# Shaping a minibinder against UPF0235 protein I862_03615

The target is UPF0235 protein I862_03615, from Alphaproteobacteria.

Target sequence: MPKNFLKISVKVSPQSKNDEVLEFLQDMDSRYFMRVRVKAPPQGGEANEAVIKLLSKYFDLAKSNIEIILGAASKQKVIRIVDFSDEIIVKKVQKNLFT

Starting minibinder sequence: SEFEARARAISRTIFRLRRRAFRQNEGDSDEDLDRLFELNKRLERAYRAGDEAELERVEREVEAMAQ

Predicted structure:
Amino acid sequence: MPKNFLKISVKVSPQSKNDEVLEFLQDMDSRYFMRVRVKAPPQGGEANEAVIKLLSKYFDLAKSNIEIILGAASKQKVIRIVDFSDEIIVKKVQKNLFT
Amino acid sequence: SEFEARARAISRTIFRLRRRAFRQNEGDSDEDLDRLFELNKRLERAYRAGDEAELERVEREVEAMAQ
């Protein structure tokens, strides 16, 4: 069993100039949201592979610990990550003024 | 304080609008998310500086988006 897991709602902008994470937020209901850009086109699984590669680098996680569990054919995806460093999540998440 | 309460209300509205825009596949949802991100940064700066005029400007823009 994995040590930990979390789910992130990810909005993907394909056919962009760069592969990059624009925002990584936790809302008032403790849900995680992310906006990303990838160069890859939206079709053919290329965007999905680019997103997984980007998040692997962003979270310092093996690609096998990152799974698109919903929305593989959509710009709006749910991605599960497992066995992540809690410290990296805390470091990467953008803080809100009143949270 | 009244200033803090005003800032908190604006923050709550930004959160609700972000949630709405995040769920949309169509229209100007990416533009709305970009604008809300910047408005949230402006809100934080205005609040930390005690800048009532800027807080009011942020409020007006957020309320316009909420229509």
């Amino acid at each position: 069993m994995p040590k930990n897991f979390l789910k992130i709602s990810v909005k993907v902008s394909p056919q962009s100039k760069n592969d990059e994470v624009l925002e990584f937020l936790q809302d008032m209901d403790s849900r995680y949201f992310m906006r990303v850009r990838v160069k890859a086109p939206p079709q053919g699984g290329e965007a999905n592979e680019a997103v997984i590669k980007l998040l692997s680098k962003y979270f310092d996680l093996a690609k096998s610990n990152i799974e698109i569990i919903l929305g593989a054919a959509s710009k709006q995806k749910v991605i599960r990550i497992v066995d992540f460093s809690d410290e990296i999540i805390v470091k990467k998440v953008q803080k809100n003024l009143f949270t | 304080s009244e200033f803090e309460a005003r800032a908190r209300a604006i923050s709550r509205t930004i959160f609700r609008l972000r949630r709405r825009a995040f769920r949309q596949n169509e229209g100007d949802s990416d533009e709305d998310l970009d604008r809300l991100f910047e408005l949230n940064k402006r809100l934080e700066r205005a609040y930390r500086a005690g800048d009532e005029a800027e807080l009011e400007r942020v409020e007006r823009e957020v309320e316009a988006m909420a229509q």

All structures here are computed, and every effect on binding is a prediction from a modelled interface rather than a measurement.

## The two helices facing the target

Problem: Binder R8, in helix 1, rests against target F98, and binder L33, in helix 2, lies against target K11 and R35. What happens with the conservative mutations R8K and L33V?

Solution: The predicted effect is negative, and the starting design stays. The binder can no longer be placed reliably on the target, so there are no new contacts to show which mutation is responsible.

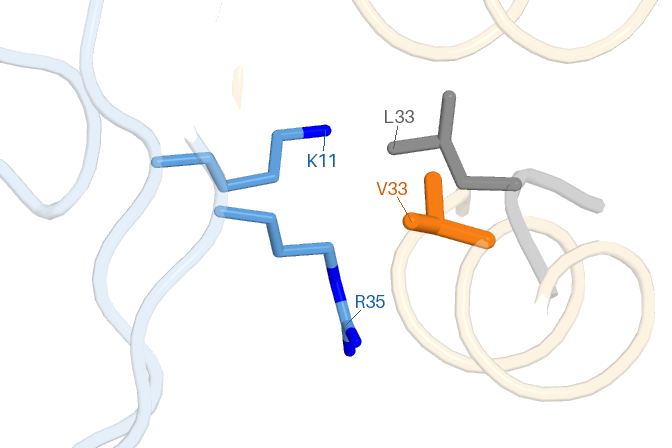
L33V beside target K11 and R35, with the old side chain in gray, the new one in orange and target residues in blue. Only one of the repeated predictions is pictured each time, with dashes for its possible hydrogen bonds; the text follows the consensus of the predictions, so the two can differ.

Problem: Binder R18, in helix 1, touches target L25, while binder Y47, in helix 2, meets target L97 and F98. How do R18E and Y47H fare together?

Solution: This pair has a negative predicted effect and is dropped. No dependable binding arrangement emerges. Either the charge reversal or the smaller, more polar ring could be the cause.

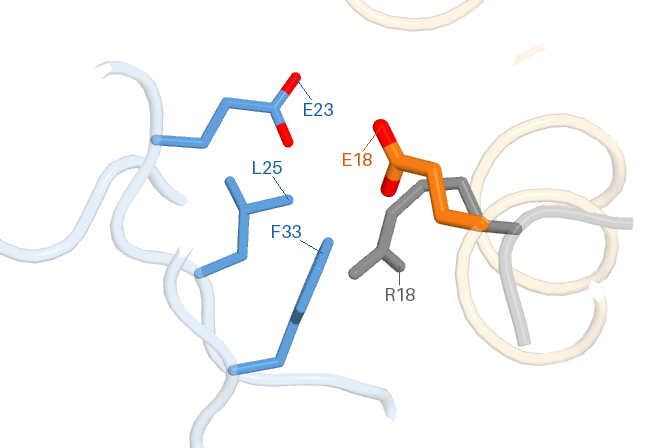
R18E with target E23, L25 and F33.

Problem: What if R18E is made alone, replacing the arginine that touches target L25 and leaving binder Y47 in place?

Solution: Against the starting design, the predicted effect is negative. The binder's placement is again uncertain, so this mutation is enough to do harm. Repulsion from nearby target E23 is a plausible reason.

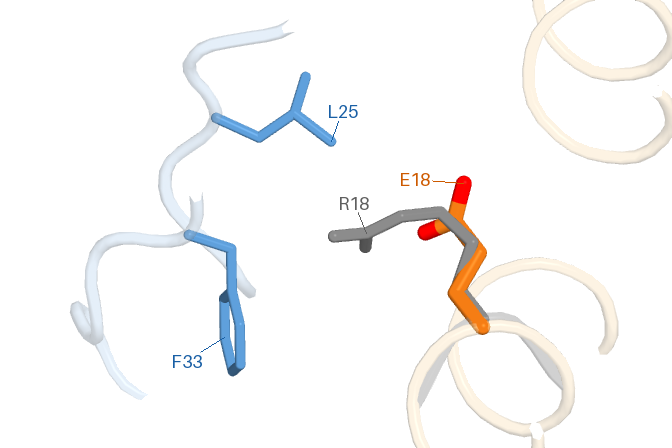
R18E laid onto the earlier design's pose, with target L25 and F33.

Problem: Binder F37, in helix 2, leans on E23 in a target strand. What does F37H do?

Solution: The predicted effect is neutral, and F37 stays. Histidine keeps the contact with target E23 and adds a hydrogen bond to it. That bond may only make up for the hydrophobic surface given away.

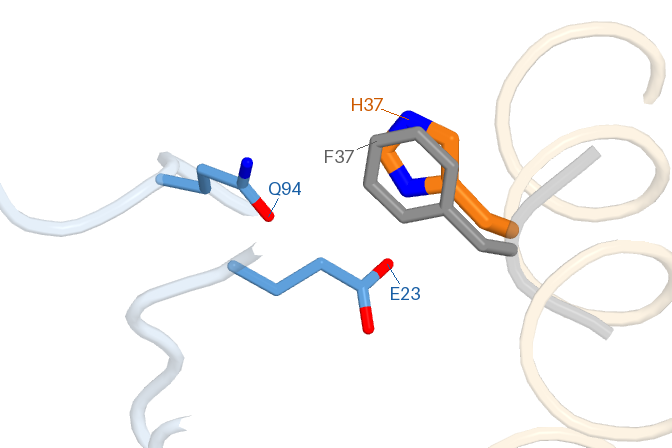
F37H with target E23 and Q94.

Problem: Binder S11 is a small, polar residue in helix 1 that touches target F98. What follows from S11L?

Solution: The predicted effect is positive, making this the best design so far. Binder L11 settles against target M28 and L97, and a larger nonpolar side chain probably suits these greasy loop residues better than serine does. Elsewhere, binder E4 reaches target F98, binder R18 forms a salt bridge with target E23, and binder N40 hydrogen-bonds to target N96.

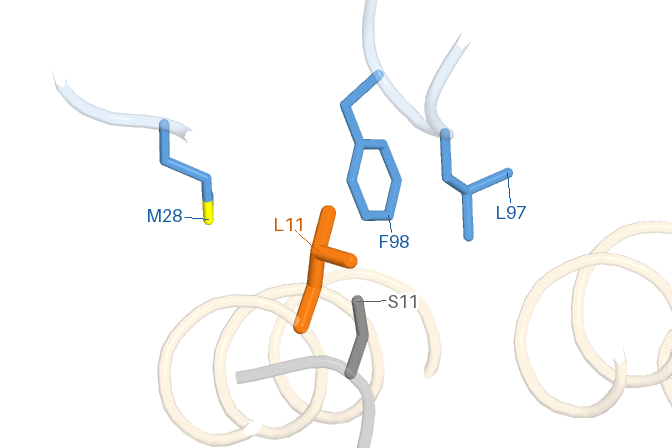
S11L with target M28, L97 and F98.

## Target loop 94–98 and the neighbouring strands

Problem: With S11L carried forward, binder R12 in helix 1 touches target M28, and binder E44 in helix 2 just grazes target K95 and L97. What comes of R12K with E44K?

Solution: The predicted effect is neutral, so neither is kept. Binder K12 has no lasting contact, while K44 lies against target L97 and hydrogen-bonds to the backbone of target K95. Binder R18 gains contact with target L25, but binder D30 loses its salt bridge to target K11. The gains and losses may cancel.

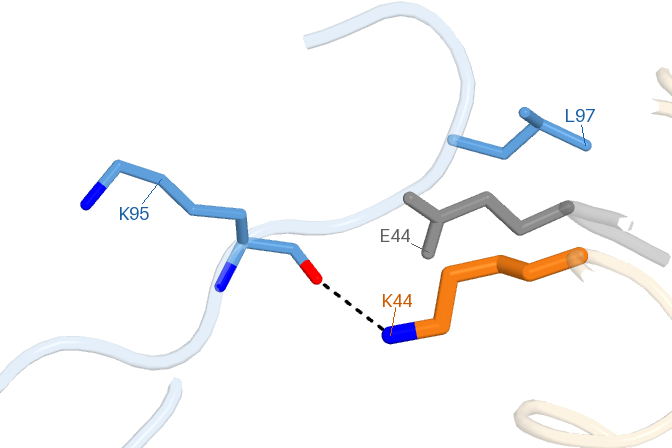
E44K with target K95 and L97.

Problem: Suppose E44K is paired with Y47F. Binder E44 brushes target K95 and L97, and binder Y47 rests on target L97 and F98. Does the prediction move?

Solution: Hardly at all: the predicted effect is neutral, and the best design so far stands. Binder K44 again meets target L97 and the K95 backbone, binder F47 keeps both of tyrosine's partners, and binder D30 gains a backbone hydrogen bond with target R35. These extra contacts bring no evident benefit.

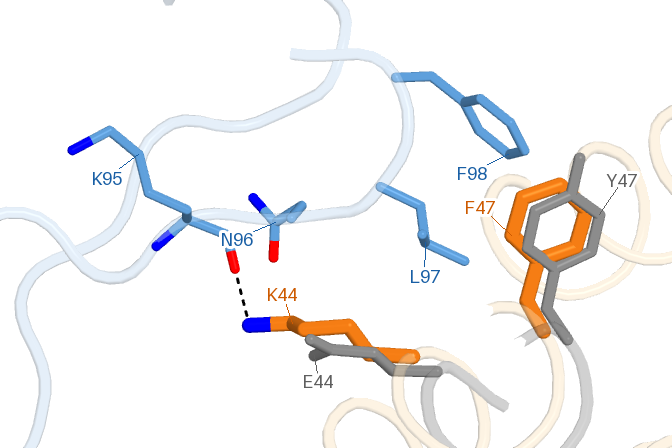
Y47F and E44K with target K95, N96, L97 and F98.

Problem: Binder R18 now pairs with target E23, and binder L33 touches target R35. What is the result of shortening both through R18H and L33A?

Solution: The design is set aside with a neutral predicted effect. Binder H18 hydrogen-bonds to target E23 and touches L25, and binder A33 still reaches target R35. The salt bridges from binder R19 and D30 to target D29 and K11, respectively, disappear, as does binder F37's contact with target E23. This suggests that neither arginine at 18 nor bulk at 33 is essential.

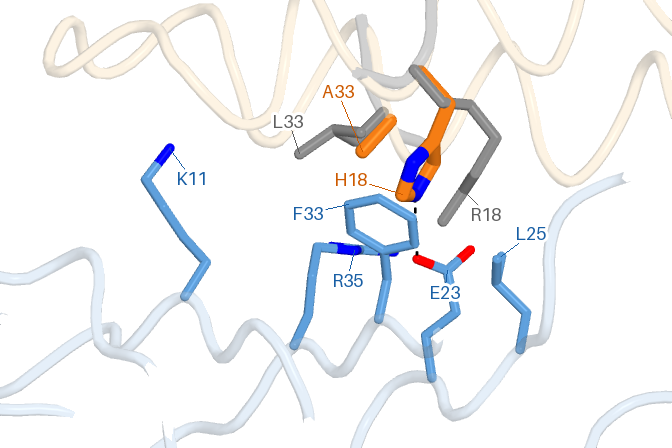
R18H and L33A with target K11, E23, L25, F33 and R35.

Problem: Y47F alone removes the hydroxyl from the binder ring lying on target L97 and F98. Does that group matter?

Solution: Apparently little, since the predicted effect is neutral, and Y47 stays. Phenylalanine touches the same two target residues, so the contact probably depends on nonpolar surface.

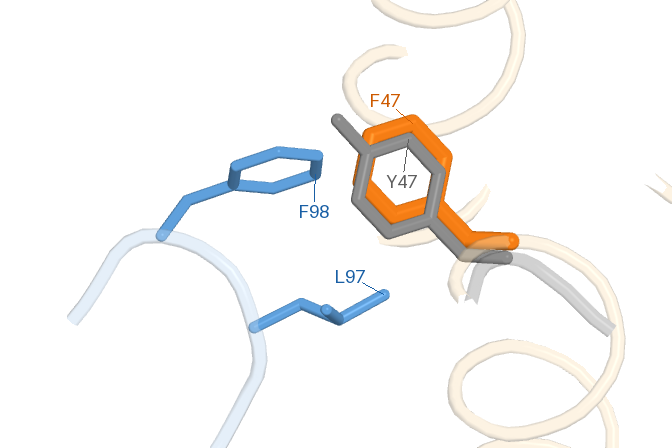
Y47F with target L97 and F98.

Problem: Binder R19, in helix 1, forms salt bridges with target D27 and D29, touches F33 and sits near the like-charged R31. Binder Y47 covers target L97 and F98. What do R19K and Y47D bring?

Solution: Their predicted effect is negative, and both are discarded. Binder K19 keeps target D29 and remains near R31, but loses D27 and F33. Binder D47 touches only target L97. Binder E4 and A7 also release target F98, and binder L11 releases target M28. A carboxylate probably suits this hydrophobic patch poorly, though the lysine may share the blame.

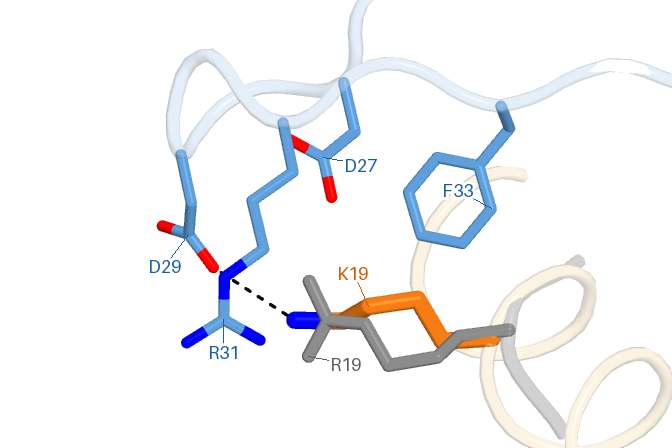
R19K with target D27, D29, R31 and F33.

Problem: Binder L11 sits against target M28 and L97, while binder R23, late in helix 1, skims target Q76. How does a design with L11K and R23K compare?

Solution: The predicted effect is negative, so the best design so far is unchanged. The binder's new K11 trades leucine's partners for target N96 and F98, and its K23 makes a backbone hydrogen bond with target Q76. Other contacts form, but binder D30 loses its salt bridge to target K11 and binder N40 its hydrogen bond to target N96. Placing a charge at a hydrophobic site is the likelier cause, although neither mutation is tested alone.

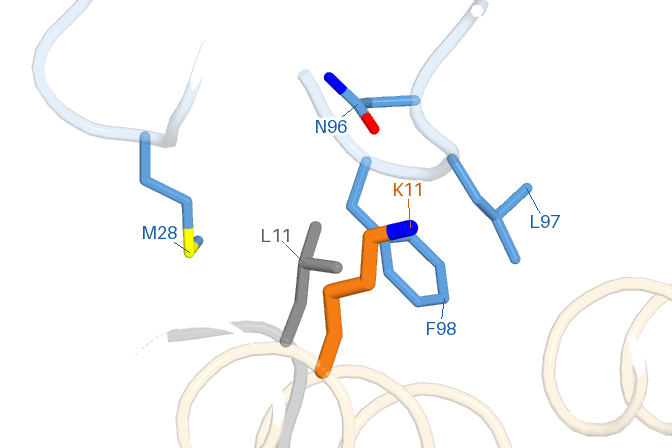
L11K with target M28, N96, L97 and F98.

Problem: Binder F15, in helix 1, spreads across target L25, D27, M28 and N96. Binder N40, in helix 2, hydrogen-bonds to that same N96. What happens with F15I and N40R?

Solution: A negative predicted effect rules this design out. Binder I15 reaches only target M28, and binder R40 scarcely meets target L25 and K95. Binder L11 also loses target M28, while binder R18 exchanges its salt bridge to target E23 for contact with L25. Isoleucine seems unable to span what the ring covers, but the lost hydrogen bond may matter too.

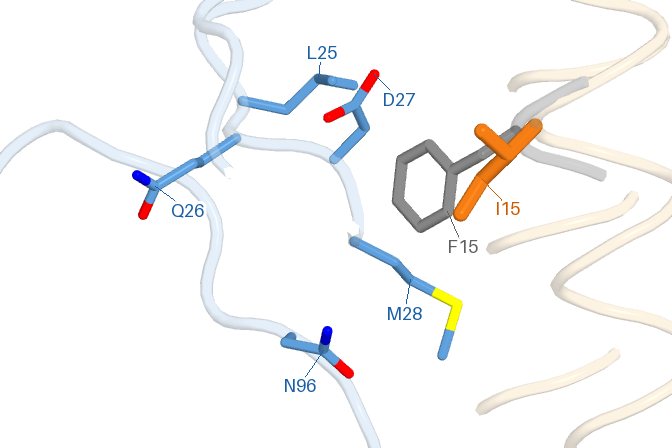
F15I with target L25, Q26, D27, M28 and N96.

Problem: Binder R18 has its salt bridge to target E23, and binder E44 lightly contacts target K95 and L97. What should we expect from R18M with E44K?

Solution: The predicted effect is strongly positive, and both mutations join S11L in the best design so far. The binder shifts on the target, with M18 against target F33 and K44 against target L97. Binder F15, R19 and F22 gain contacts with target F33, R31 and Q76, respectively. In exchange, binder F15 leaves target N96, binder R19 loses its salt bridge to target D29, and binder S29 loses its hydrogen bond to target K11.

Because E44K appears earlier in neutral designs, methionine is the likelier driver, perhaps by letting a hydrophobic cluster close around target F33. R18M is not tested alone, however, and the two may cooperate.

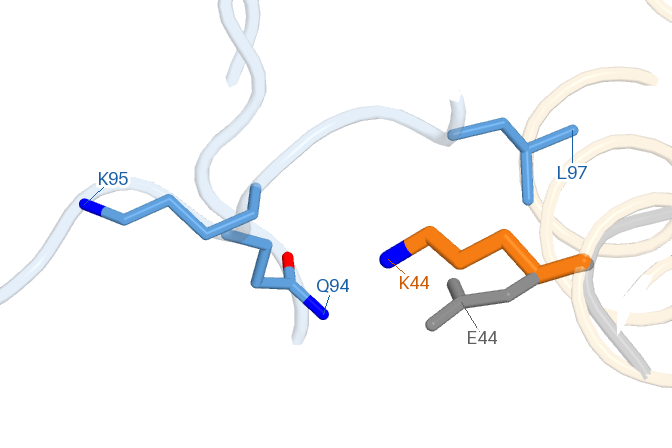
E44K with target Q94, K95 and L97, the old binder laid onto the new pose.

## Around target K11, R35 and Q76

Problem: In this shifted arrangement, binder D34 in helix 2 forms salt bridges with target K11 and R35. What does D34F do?

Solution: Here the predicted effect is strongly negative, and D34 stays. The ring makes only glancing contact with target R35, and binder F37 loses target M34, although binder D30 gains a hydrogen bond to target Q76. The two positive target side chains most likely need an acidic partner here.

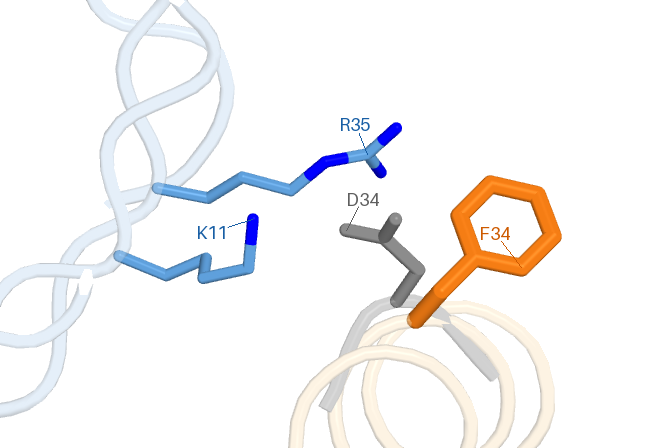
D34F with target K11 and R35.

Problem: Binder L11 now touches target M28 and F98, and binder N25, in the loop between the helices, hydrogen-bonds to target S74. What is the effect of L11V with N25R?

Solution: It is predicted to be neutral, and neither is adopted. Binder V11 contacts target M28, L97 and F98, binder R25 lies along target S74 and Q76, and binder D30 gains a hydrogen bond to that Q76. Position 11 appears to accept a smaller side chain that is still hydrophobic.

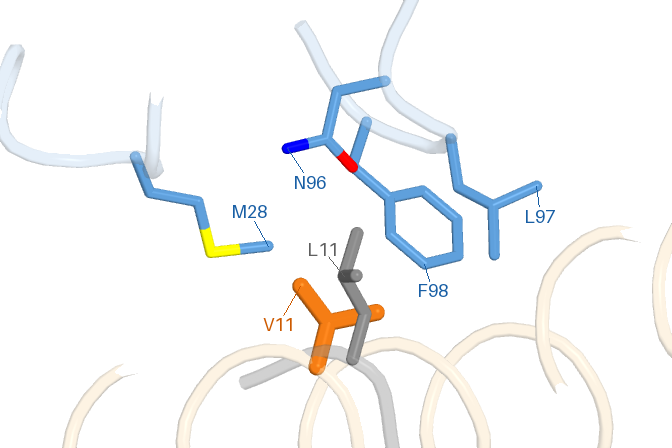
L11V with target M28, N96, L97 and F98.

Problem: Binder N25 bonds to target S74, while binder E38, in helix 2, forms a salt bridge with target R35. How do N25I and E38K fare?

Solution: Together they have a negative predicted effect and are left behind. Binder I25 makes a backbone hydrogen bond with target S74 and touches Q76 and K77. Binder K38 finds no stable partner, and even binder D34 loses its salt bridge to target R35. Reversing a charge beside that arginine is a likely cause, though N25I cannot be cleared.

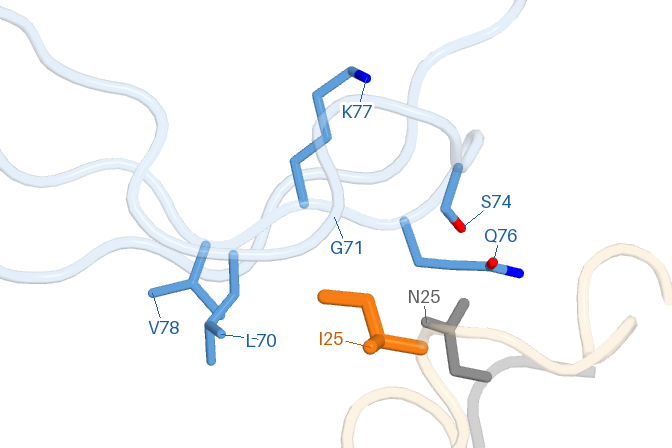
N25I with target S74, Q76, K77 and their neighbours.

Problem: Binder F22, in helix 1, nestles among target S9, V10, K11, F33 and Q76. Binder K41, in helix 2, forms a salt bridge with target E23. What follows from F22Y and K41E?

Solution: The predicted effect is large and negative, so neither is kept. Binder Y22 hydrogen-bonds to target E23 and touches F33 and M34, leaving the ring's other partners, while binder E41 has no persistent contact. Binder F15 swaps target F33 for N96, and binder N25 and E38 lose their bonds to target S74 and R35, respectively. The hydroxyl may draw the ring out of its site, and the new glutamate may repel target E23, but this design cannot separate the two.

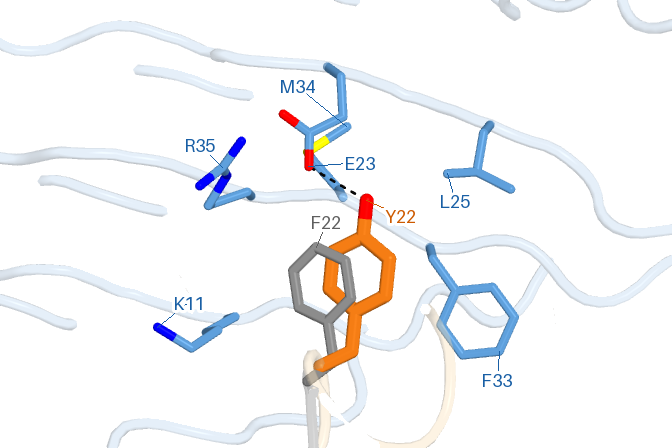
F22Y with target K11, E23, L25, F33, M34 and R35, the old binder laid onto the new pose.

## Helix 2 against target R35, L97 and F98

Problem: Binder E38 pairs with target R35, and binder Y47 lies on target L97 and F98. What happens with E38D and Y47M?

Solution: The predicted effect is positive, and this becomes the best design so far. Binder D38 keeps the salt bridge, despite sitting near the like-charged target E23, and binder M47 keeps both hydrophobic partners. The contacts do not explain the gain, though a shorter acid or a more flexible nonpolar chain may fit better.

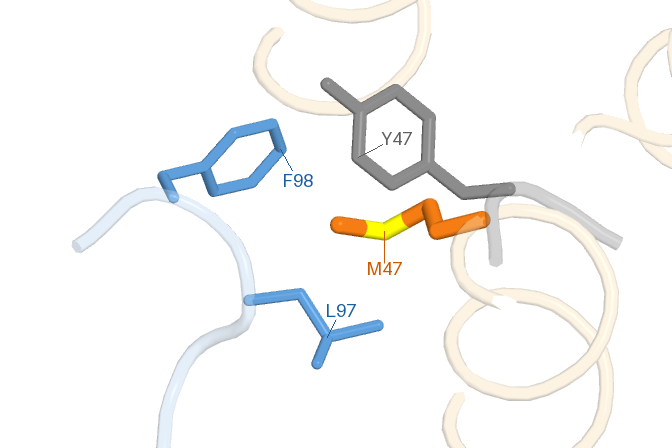
Y47M with target L97 and F98.

Problem: With D38 in place, binder M47 touches target L97 and F98. What does restoring a ring through M47F do?

Solution: The predicted effect is neutral, so M47 stays. Phenylalanine meets the same residues, and binder R12 gains contact with target M28. Methionine seems to have no special advantage here, which hints that E38D contributes to the preceding gain.

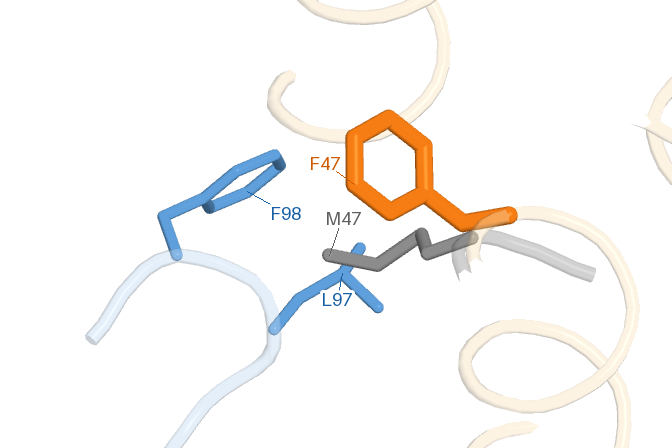
M47F with target L97 and F98.

## The whole interface

The best design overall carries S11L, R18M, E38D, E44K and Y47M. Relative to the start, their combined predicted effect is strongly positive, and the interface is modelled with confidence.

Final sequence: SEFEARARAILRTIFRLMRRAFRQNEGDSDEDLDRLFDLNKRLKRAMRAGDEAELERVEREVEAMAQ

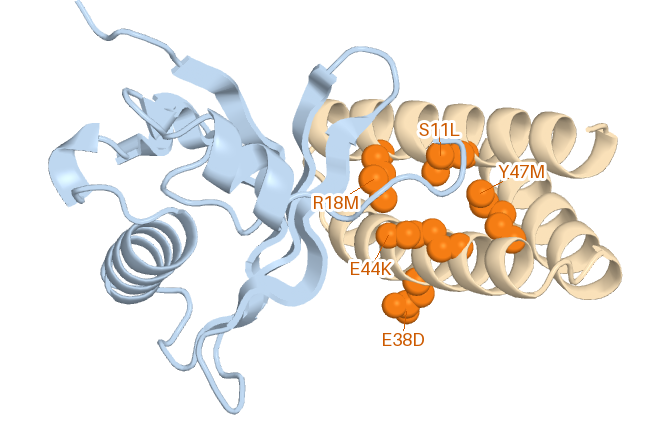
The final complex, with the target in pale blue, the binder in pale orange and the side chains that differ from the start as orange spheres.

What does this target want from a binder? The predictions favor a hydrophobic stripe along helix 1. Position 11 suits leucine, and probably valine, against target M28. Binder F15, M18 and F22 gather around target F33, with F15 extending over target L25 to M28 and F22 over target S9 to K11. Binder E4, A7 and R8 lie against target F98, while position 47 covers target L97 and F98 with methionine, phenylalanine or tyrosine.

Along helix 2, the predictions favor complementary charges around binder F37: aspartate at 34 for target K11 and R35, an acid at 38 for target R35, and lysine at 41 for target E23.

The clearest things to avoid are glutamate at binder position 18 and a nonpolar ring in place of D34, each predicted to harm binding on its own. With less certainty, because the mutations come in pairs, the predictions also disfavor a charge at 11 or 47, a smaller side chain at 15, a hydroxyl on the ring at 22, and reversed charges at 38 or 41.